# Binding an acidic, tyrosine-rich face of an LRP1-like protein

This site poses a mixed chemical problem. Its aspartates and glutamates call for counter-charges, its tyrosines offer broad surfaces for packing, and an exposed strand edge needs hydrogen-bond partners. It belongs to the low-density lipoprotein receptor-related protein 1-like protein of Saccoglossus kowalevskii, and the binder is a 94-residue miniprotein. All structures and effects on binding here are computed, judged from a predicted interface rather than measured.

Target: MIPKIYISLFVAMSVLLSKVYGSCQYYEYQCGDGSCISDYLRCNGSPQCSDNSDETDCGQICYDCNYMYDVDYPDYFGCIAGRYPNNCYQDEICFTKYTQSGNKTSISLGCMNNVDCETEKALNDQSCNEDEPDASETDCTFCCNDDVYCNGR

Starting binder: RVRPRNYKVAFPLDGKRFIADLRVLEVEDDNGDKKEIFILRIKIRPIKDDDDDDDDDDDDDLSPEEIEKITDEGIDELEEFIKETYYPKGYKIV

The binder's first strand pairs with the backbone of target N66 and M68, while its other strands and a helix meet the surrounding side chains. Every swap is in the binder, and each trial is compared with the current lead, initially the starting design.

## Trial 1: Y7P, K8I, R17F, I19F

Binder Y7 rests on target N66, and binder K8 pairs with the target strand and hydrogen-bonds to the backbone of G78 and G82. Binder R17 and I19 lie against target Y73 and Y67, respectively. The variant ranks far lower, with no reliable pose. Proline may distort the paired strand, though no swap is isolated.

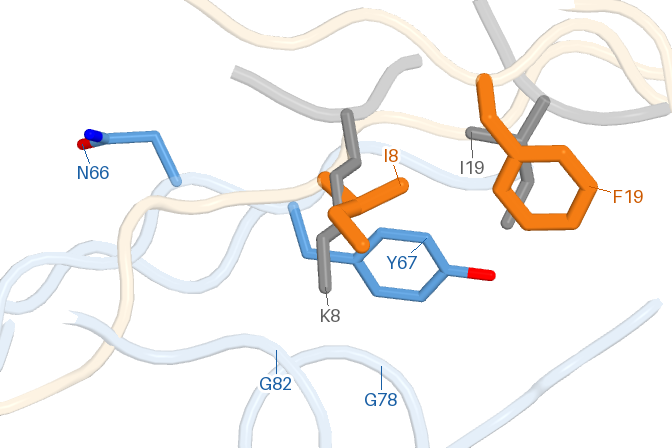
K8I and I19F on the earlier pose near target N66, Y67, G78 and G82, with old side chains gray, new ones orange and target residues blue. In every panel, a dashed line is a polar contact in that particular model; a bond that most other predictions lack is treated as absent in the text.

## Trial 2: R1K, R3Q, N6Q, F38Y

Binder R1 packs against target Y89 and forms salt bridges with D91 and E92, the latter shared with binder R3. Binder N6 contacts target D64, N66 and Y84, and binder F38 meets target Y26. Predicted binding is much weaker, and the placement is uncertain. Losing the charge at position 3 is one possible cause.

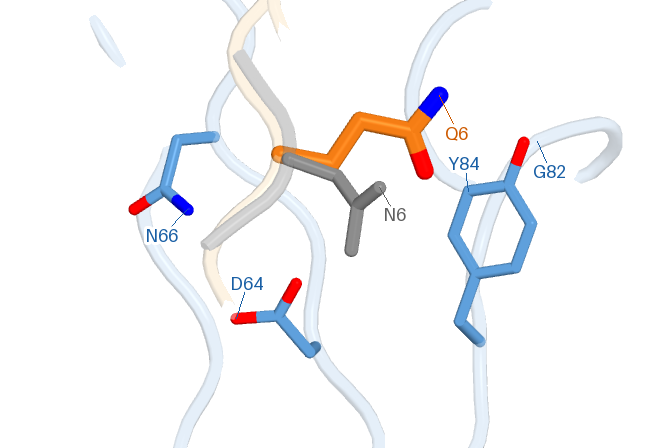
N6Q on the earlier pose, near target D64, N66 and Y84.

## Trial 3: V27I

Binder V27 only grazes target Y26. The swap is predicted to be tolerated, without displacing the current lead. The longer isoleucine packs against that ring, apparently adding little.

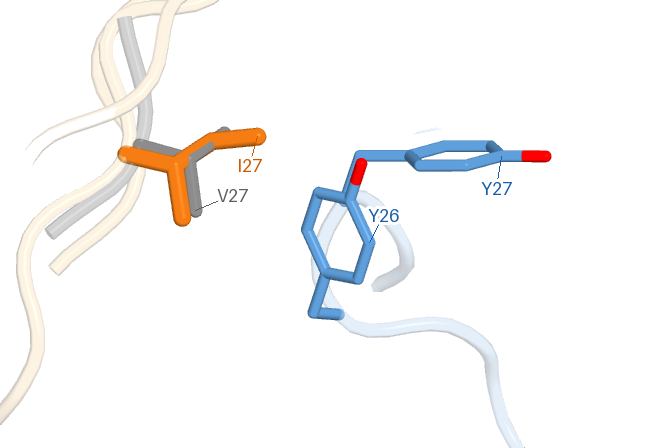
V27I beside target Y26 and Y27.

## Trial 4: R1V, V2Q, R3Q, R5K

Binder R1 and R3 engage target D91 and E92 between them, and the backbone of binder V2 bonds to target Y89. Binder R5 forms a salt bridge with target D64 and a hydrogen bond with N66. The modelled interface deteriorates sharply, leaving no dependable pose. Removing positive charge beside so many carboxylates is a plausible reason.

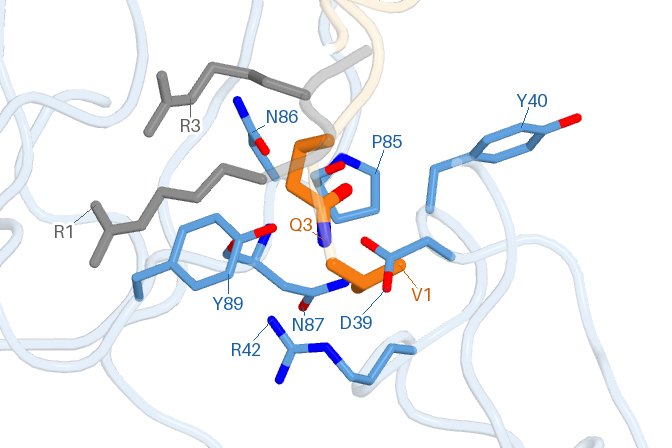
R3Q and R1V on the earlier pose, near target D39, Y40, N86 and Y89.

## Trial 5: R3T

Binder R3 forms a salt bridge with target E92. This swap alone is predicted to be severely damaging, and no convincing complex emerges. Threonine is short and neutral, so the result suggests a need for arginine's reach or charge, consistent with the variants containing R3Q.

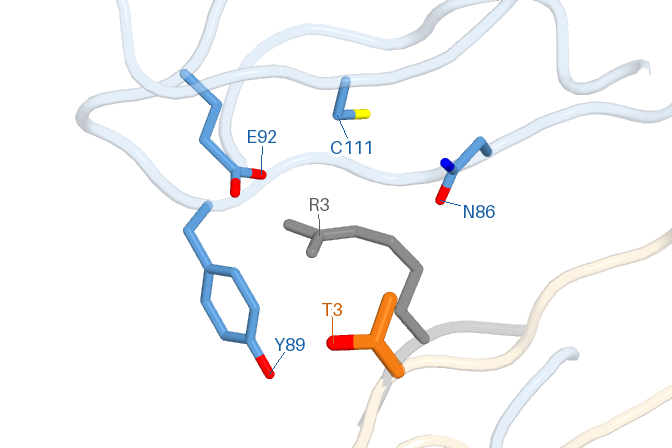
R3T near target N86, Y89 and E92.

## Trial 6: R1M

Binder R1 lies on target Y89 and pairs with D91 and E92. The ranking is essentially unchanged, and the swap is not kept. In a shifted pose, methionine retains the Y89 packing without the salt bridges, while binder P12 reaches target Y73. A long side chain may matter more here than charge.

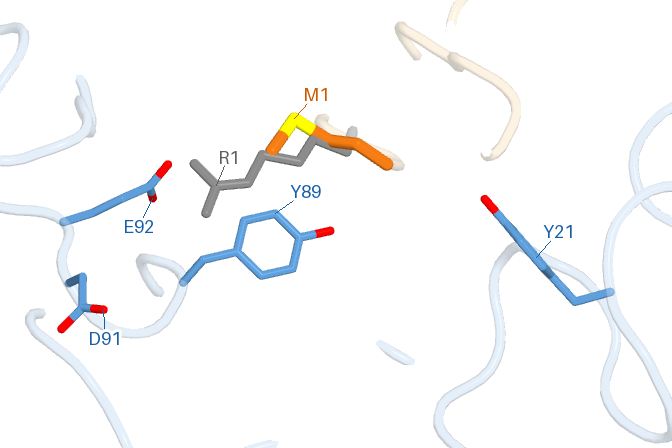
R1M near target Y89, D91 and E92.

## Trial 7: Y7F

Binder Y7 packs against target N66. Without its hydroxyl, the design ranks far higher and becomes the current lead. F7 still touches N66, but the pose shifts. Binder F81 gains target N66, binder P12 gains target Y73, and binder R1 trades target E92 for D57. Shedding a polar group may let this region seat better, though the contact at position 7 does not itself explain the gain.

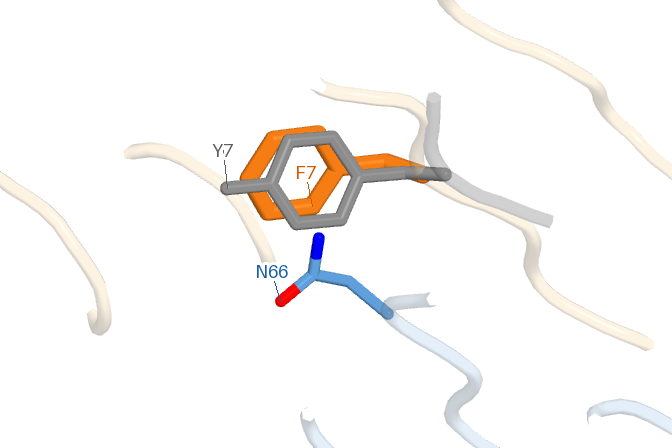
Y7F beside target N66, with the old binder laid onto the new pose.

## Trial 8: K8V, R17Y, L25F, L62I

Binder K8 pairs with target N66 and M68 and bonds to the backbone of G78 and G82. Binder R17 brushes target P74 and D75, binder L25 brushes target Y26, and binder L62 touches target I5. Together, the swaps are predicted to be very damaging. Binder Y17 gains target Y73 and binder F25 gains target Y26, Y27 and D39, while I62 has no lasting contact. Binder V8 and A10 lose their backbone bonds to target M68, and this shorter strand pairing may outweigh the added packing.

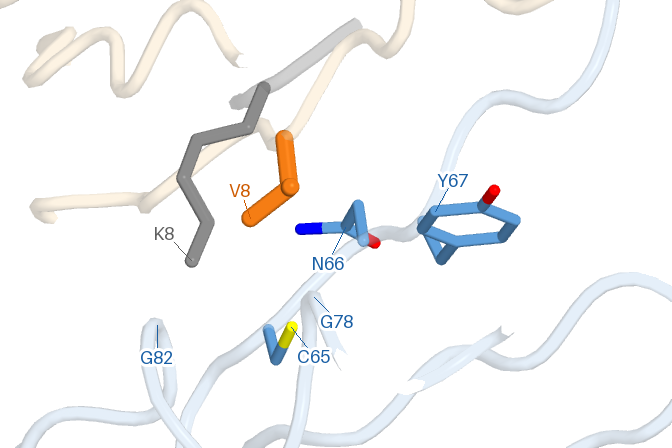
K8V near target N66, Y67, G78 and G82.

## Trial 9: G32R

Binder G32 sits in a loop with no persistent target contact. The variant ranks much lower. Arginine finds no steady partner either, but the pose moves and binder F81 leaves target N66 and Y67. Any effect seems indirect, and local contacts do not explain it.

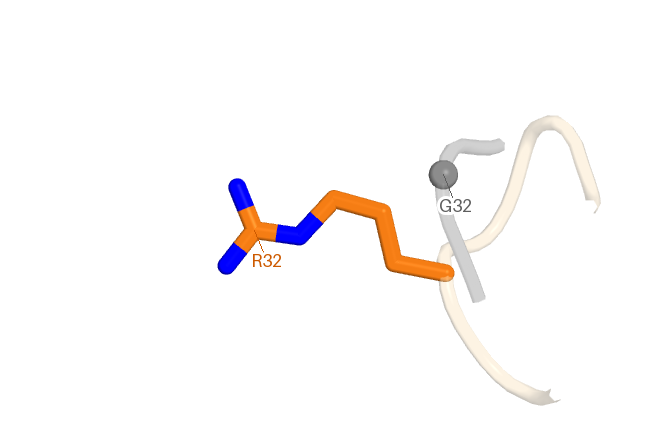
G32R, with no target residue close enough to draw.

## Trial 10: R1G

Binder R1 now pairs with target D57 and D91 and rests on Y89. Predicted binding becomes far weaker, with no trustworthy pose. Unlike methionine, glycine gives up the packing as well as the charge, which may account for the difference.

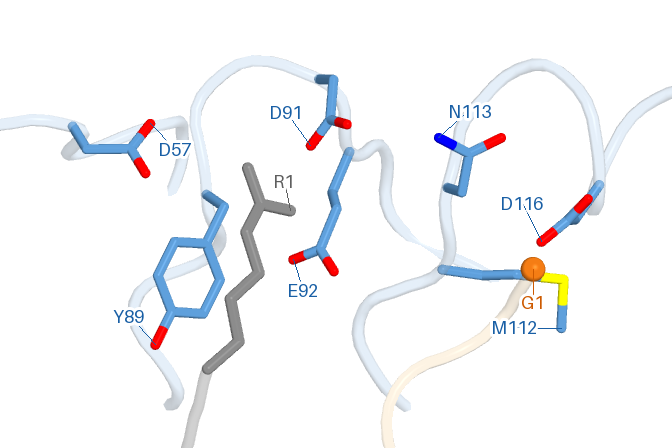
R1G on the earlier pose, near target D57, Y89 and D91.

## Trial 11: V2A

The backbone of binder V2 hydrogen-bonds to target Y89. With alanine, the modelled interface deteriorates greatly. That bond survives and A2 adds contacts with target Y27 and D39, but binder F81 loses target N66, Y67 and S106. Valine's bulk or strand preference may help hold the wider pose.

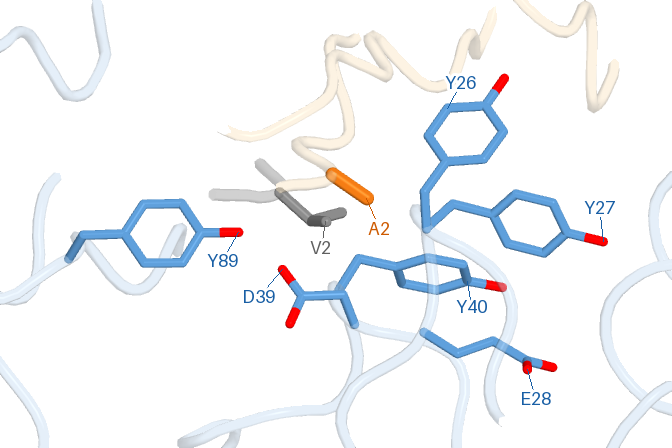
V2A near target Y27, D39 and Y89.

## Trial 12: P4L

Binder P4 lightly touches target D39, D64 and N86. Leucine is predicted to be tolerated, and the current lead stays. L4 packs against target Y40 while binder R1 loses target D57, so gains and losses may cancel.

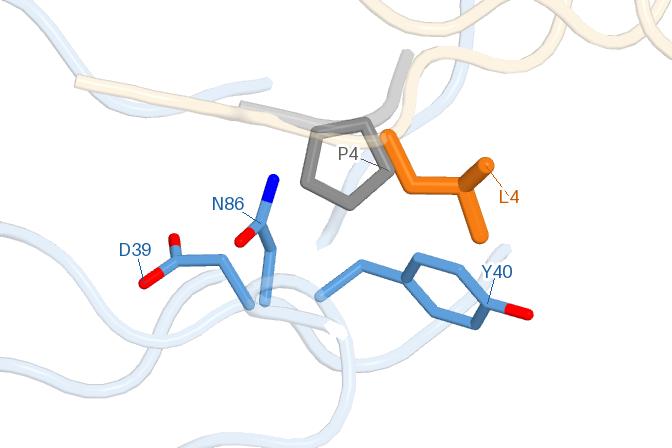
P4L near target D39, Y40 and N86.

## Trial 13: R1H, F7W, P12V, I75F

Binder R1 engages target D57, Y89 and D91, binder F7 meets target N66, and binder P12 meets target Y73. Binder I75 has no regular partner. The combination ranks far lower. None of the new residues makes firm contact, and binder R3 moves from target E92 to D57 and D91 as binder R5 loses target D64. The strand seems to have slipped, though the responsible swap is unknown.

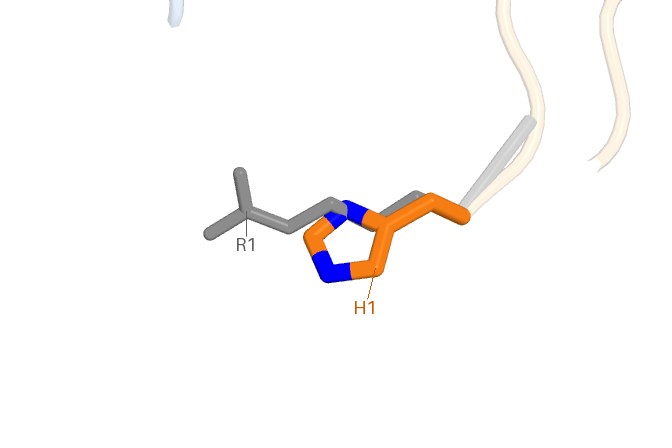
R1H with the old binder laid onto the new pose and no target residue close enough to draw.

## Trial 14: N6R, L25F, G32R, D60W

Binder N6 hydrogen-bonds to target D64 and N66 and packs against Y84. Binder L25 skims target Y26, binder D60 skims target K4, and binder G32 has no steady contact. This set is predicted to be advantageous and becomes the current lead. Binder R6 preserves the backbone bonds and Y84 packing, and binder F25 lies against target Y26 and Y27. R32 and W60 find no stable partners. Aromatic packing and positive charge near acidic residues could both help, but neither is isolated. Since G32R alone ranks much lower, its effect appears to depend on context.

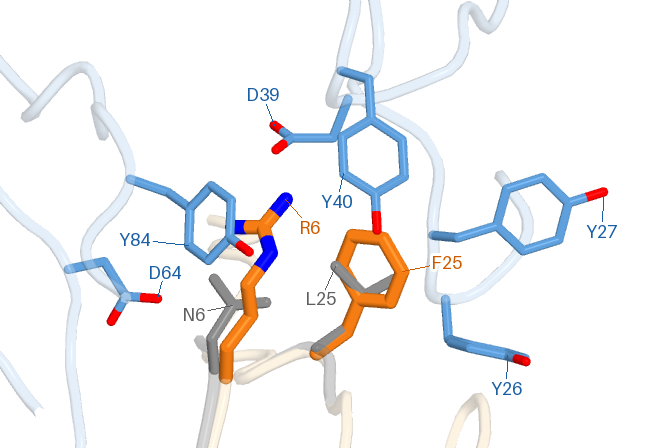
N6R and L25F near target Y26, Y27, D64 and Y84.

## Trial 15: F81L

From the helix, binder F81 covers target N66, Y67, M68 and S106. Predicted binding is much weaker with leucine. L81 keeps only M68 in a shifted pose, suggesting that this patch needs the breadth of a ring.

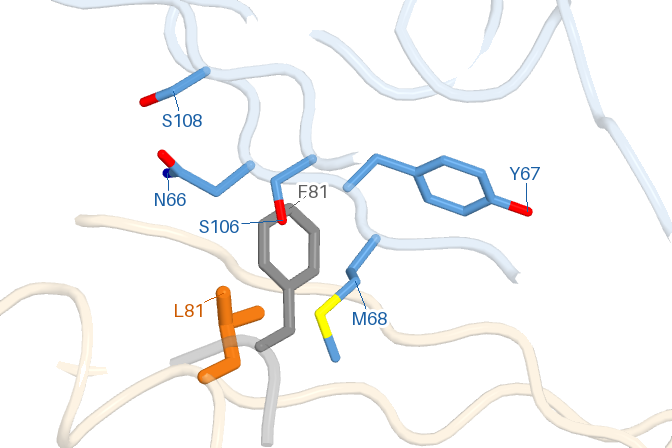
F81L near target N66, Y67, M68 and S106.

## Trial 16: R1L, V2S, F81E, E84N

Binder R1 engages target D57, Y89 and D91, and binder V2 contacts target Y27, D39 and Y89. Binder F81 covers the patch around target M68, while binder E84 grazes target S101. The variant ranks far lower and cannot be placed reliably. A carboxylate probably suits the M68 patch poorly, but the other swaps may contribute.

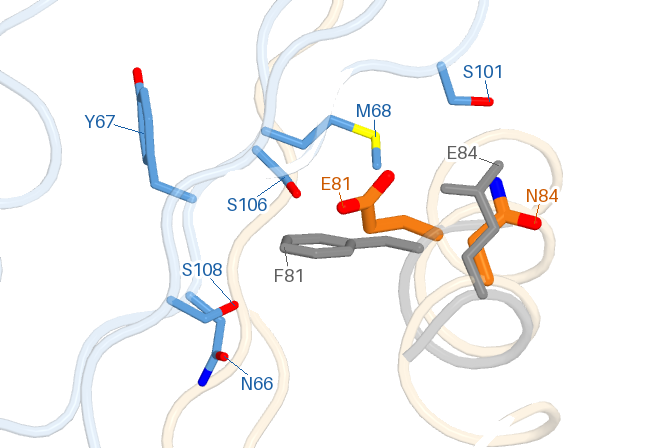
F81E and E84N on the earlier pose, near target M68, S101 and S106.

## Trial 17: R1G

Binder R1 still contacts target D57, Y89 and D91. On this lead too, glycine is predicted to be severely damaging, and the pose is unresolved. The intervening swaps apparently do not replace what this side chain supplies.

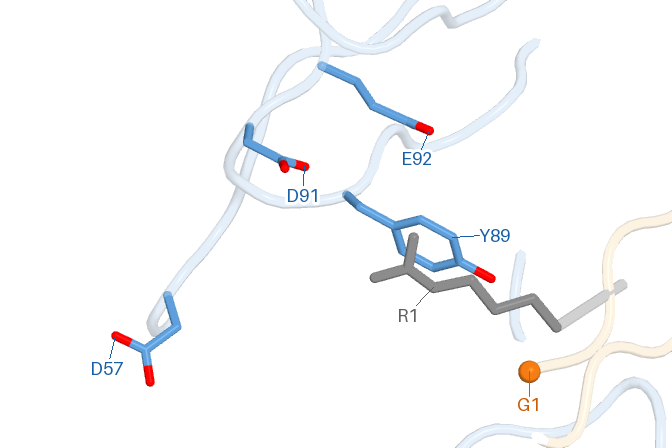
R1G near target D57, Y89, D91 and E92.

## Trial 18: R6A, F7T, R17Y, F81K

Binder R6 contacts target D64, N66 and Y84, and binder F7 rests on target N66. Binder R17 meets target Y73, and binder F81 spans the M68 patch. The modelled interface deteriorates drastically, with no credible pose. Losing the rings at positions 7 and 81 together is a likely contributor.

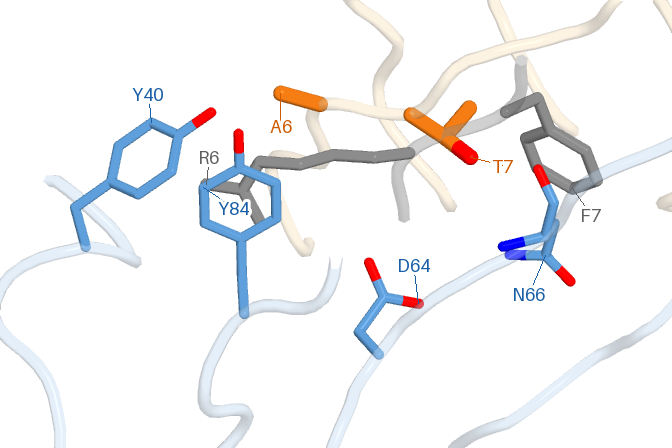
R6A and F7T on the earlier pose, near target D64, N66 and Y84.

## The resulting design

The best design comes from trial 14 and carries N6R, Y7F, L25F, G32R and D60W. It ranks far higher than the start, with a confidently predicted interface.

Final binder: RVRPRRFKVAFPLDGKRFIADLRVFEVEDDNRDKKEIFILRIKIRPIKDDDDDDDDDDDWDLSPEEIEKITDEGIDELEEFIKETYYPKGYKIV

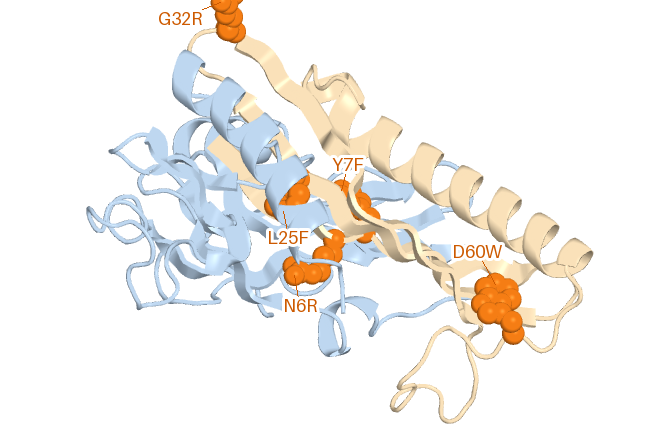
The final complex, with the target pale blue, the binder pale orange and changed side chains as orange spheres.

## What this target wants

The predictions favor a binder strand paired with target N66 and M68 through positions 6, 8 and 10, with basic residues leading into it. Binder R3, facing target E92, has direct support, while R5 at target D64 is never tested alone. Position 1 appears to need a long side chain against target Y89, and position 2 does better with valine than alanine.

Phenylalanine is favored at binder position 7, beside target N66, and at 81, across the M68 patch. Binder R6 and F25 are supported only as part of a group, and positions 4 and 27 accept larger aliphatic residues without predicted gain.

The models argue against glycine at position 1, threonine at 3, leucine at 81 and G32R on its own. They also suggest caution about added packing that costs backbone pairing with the target strand.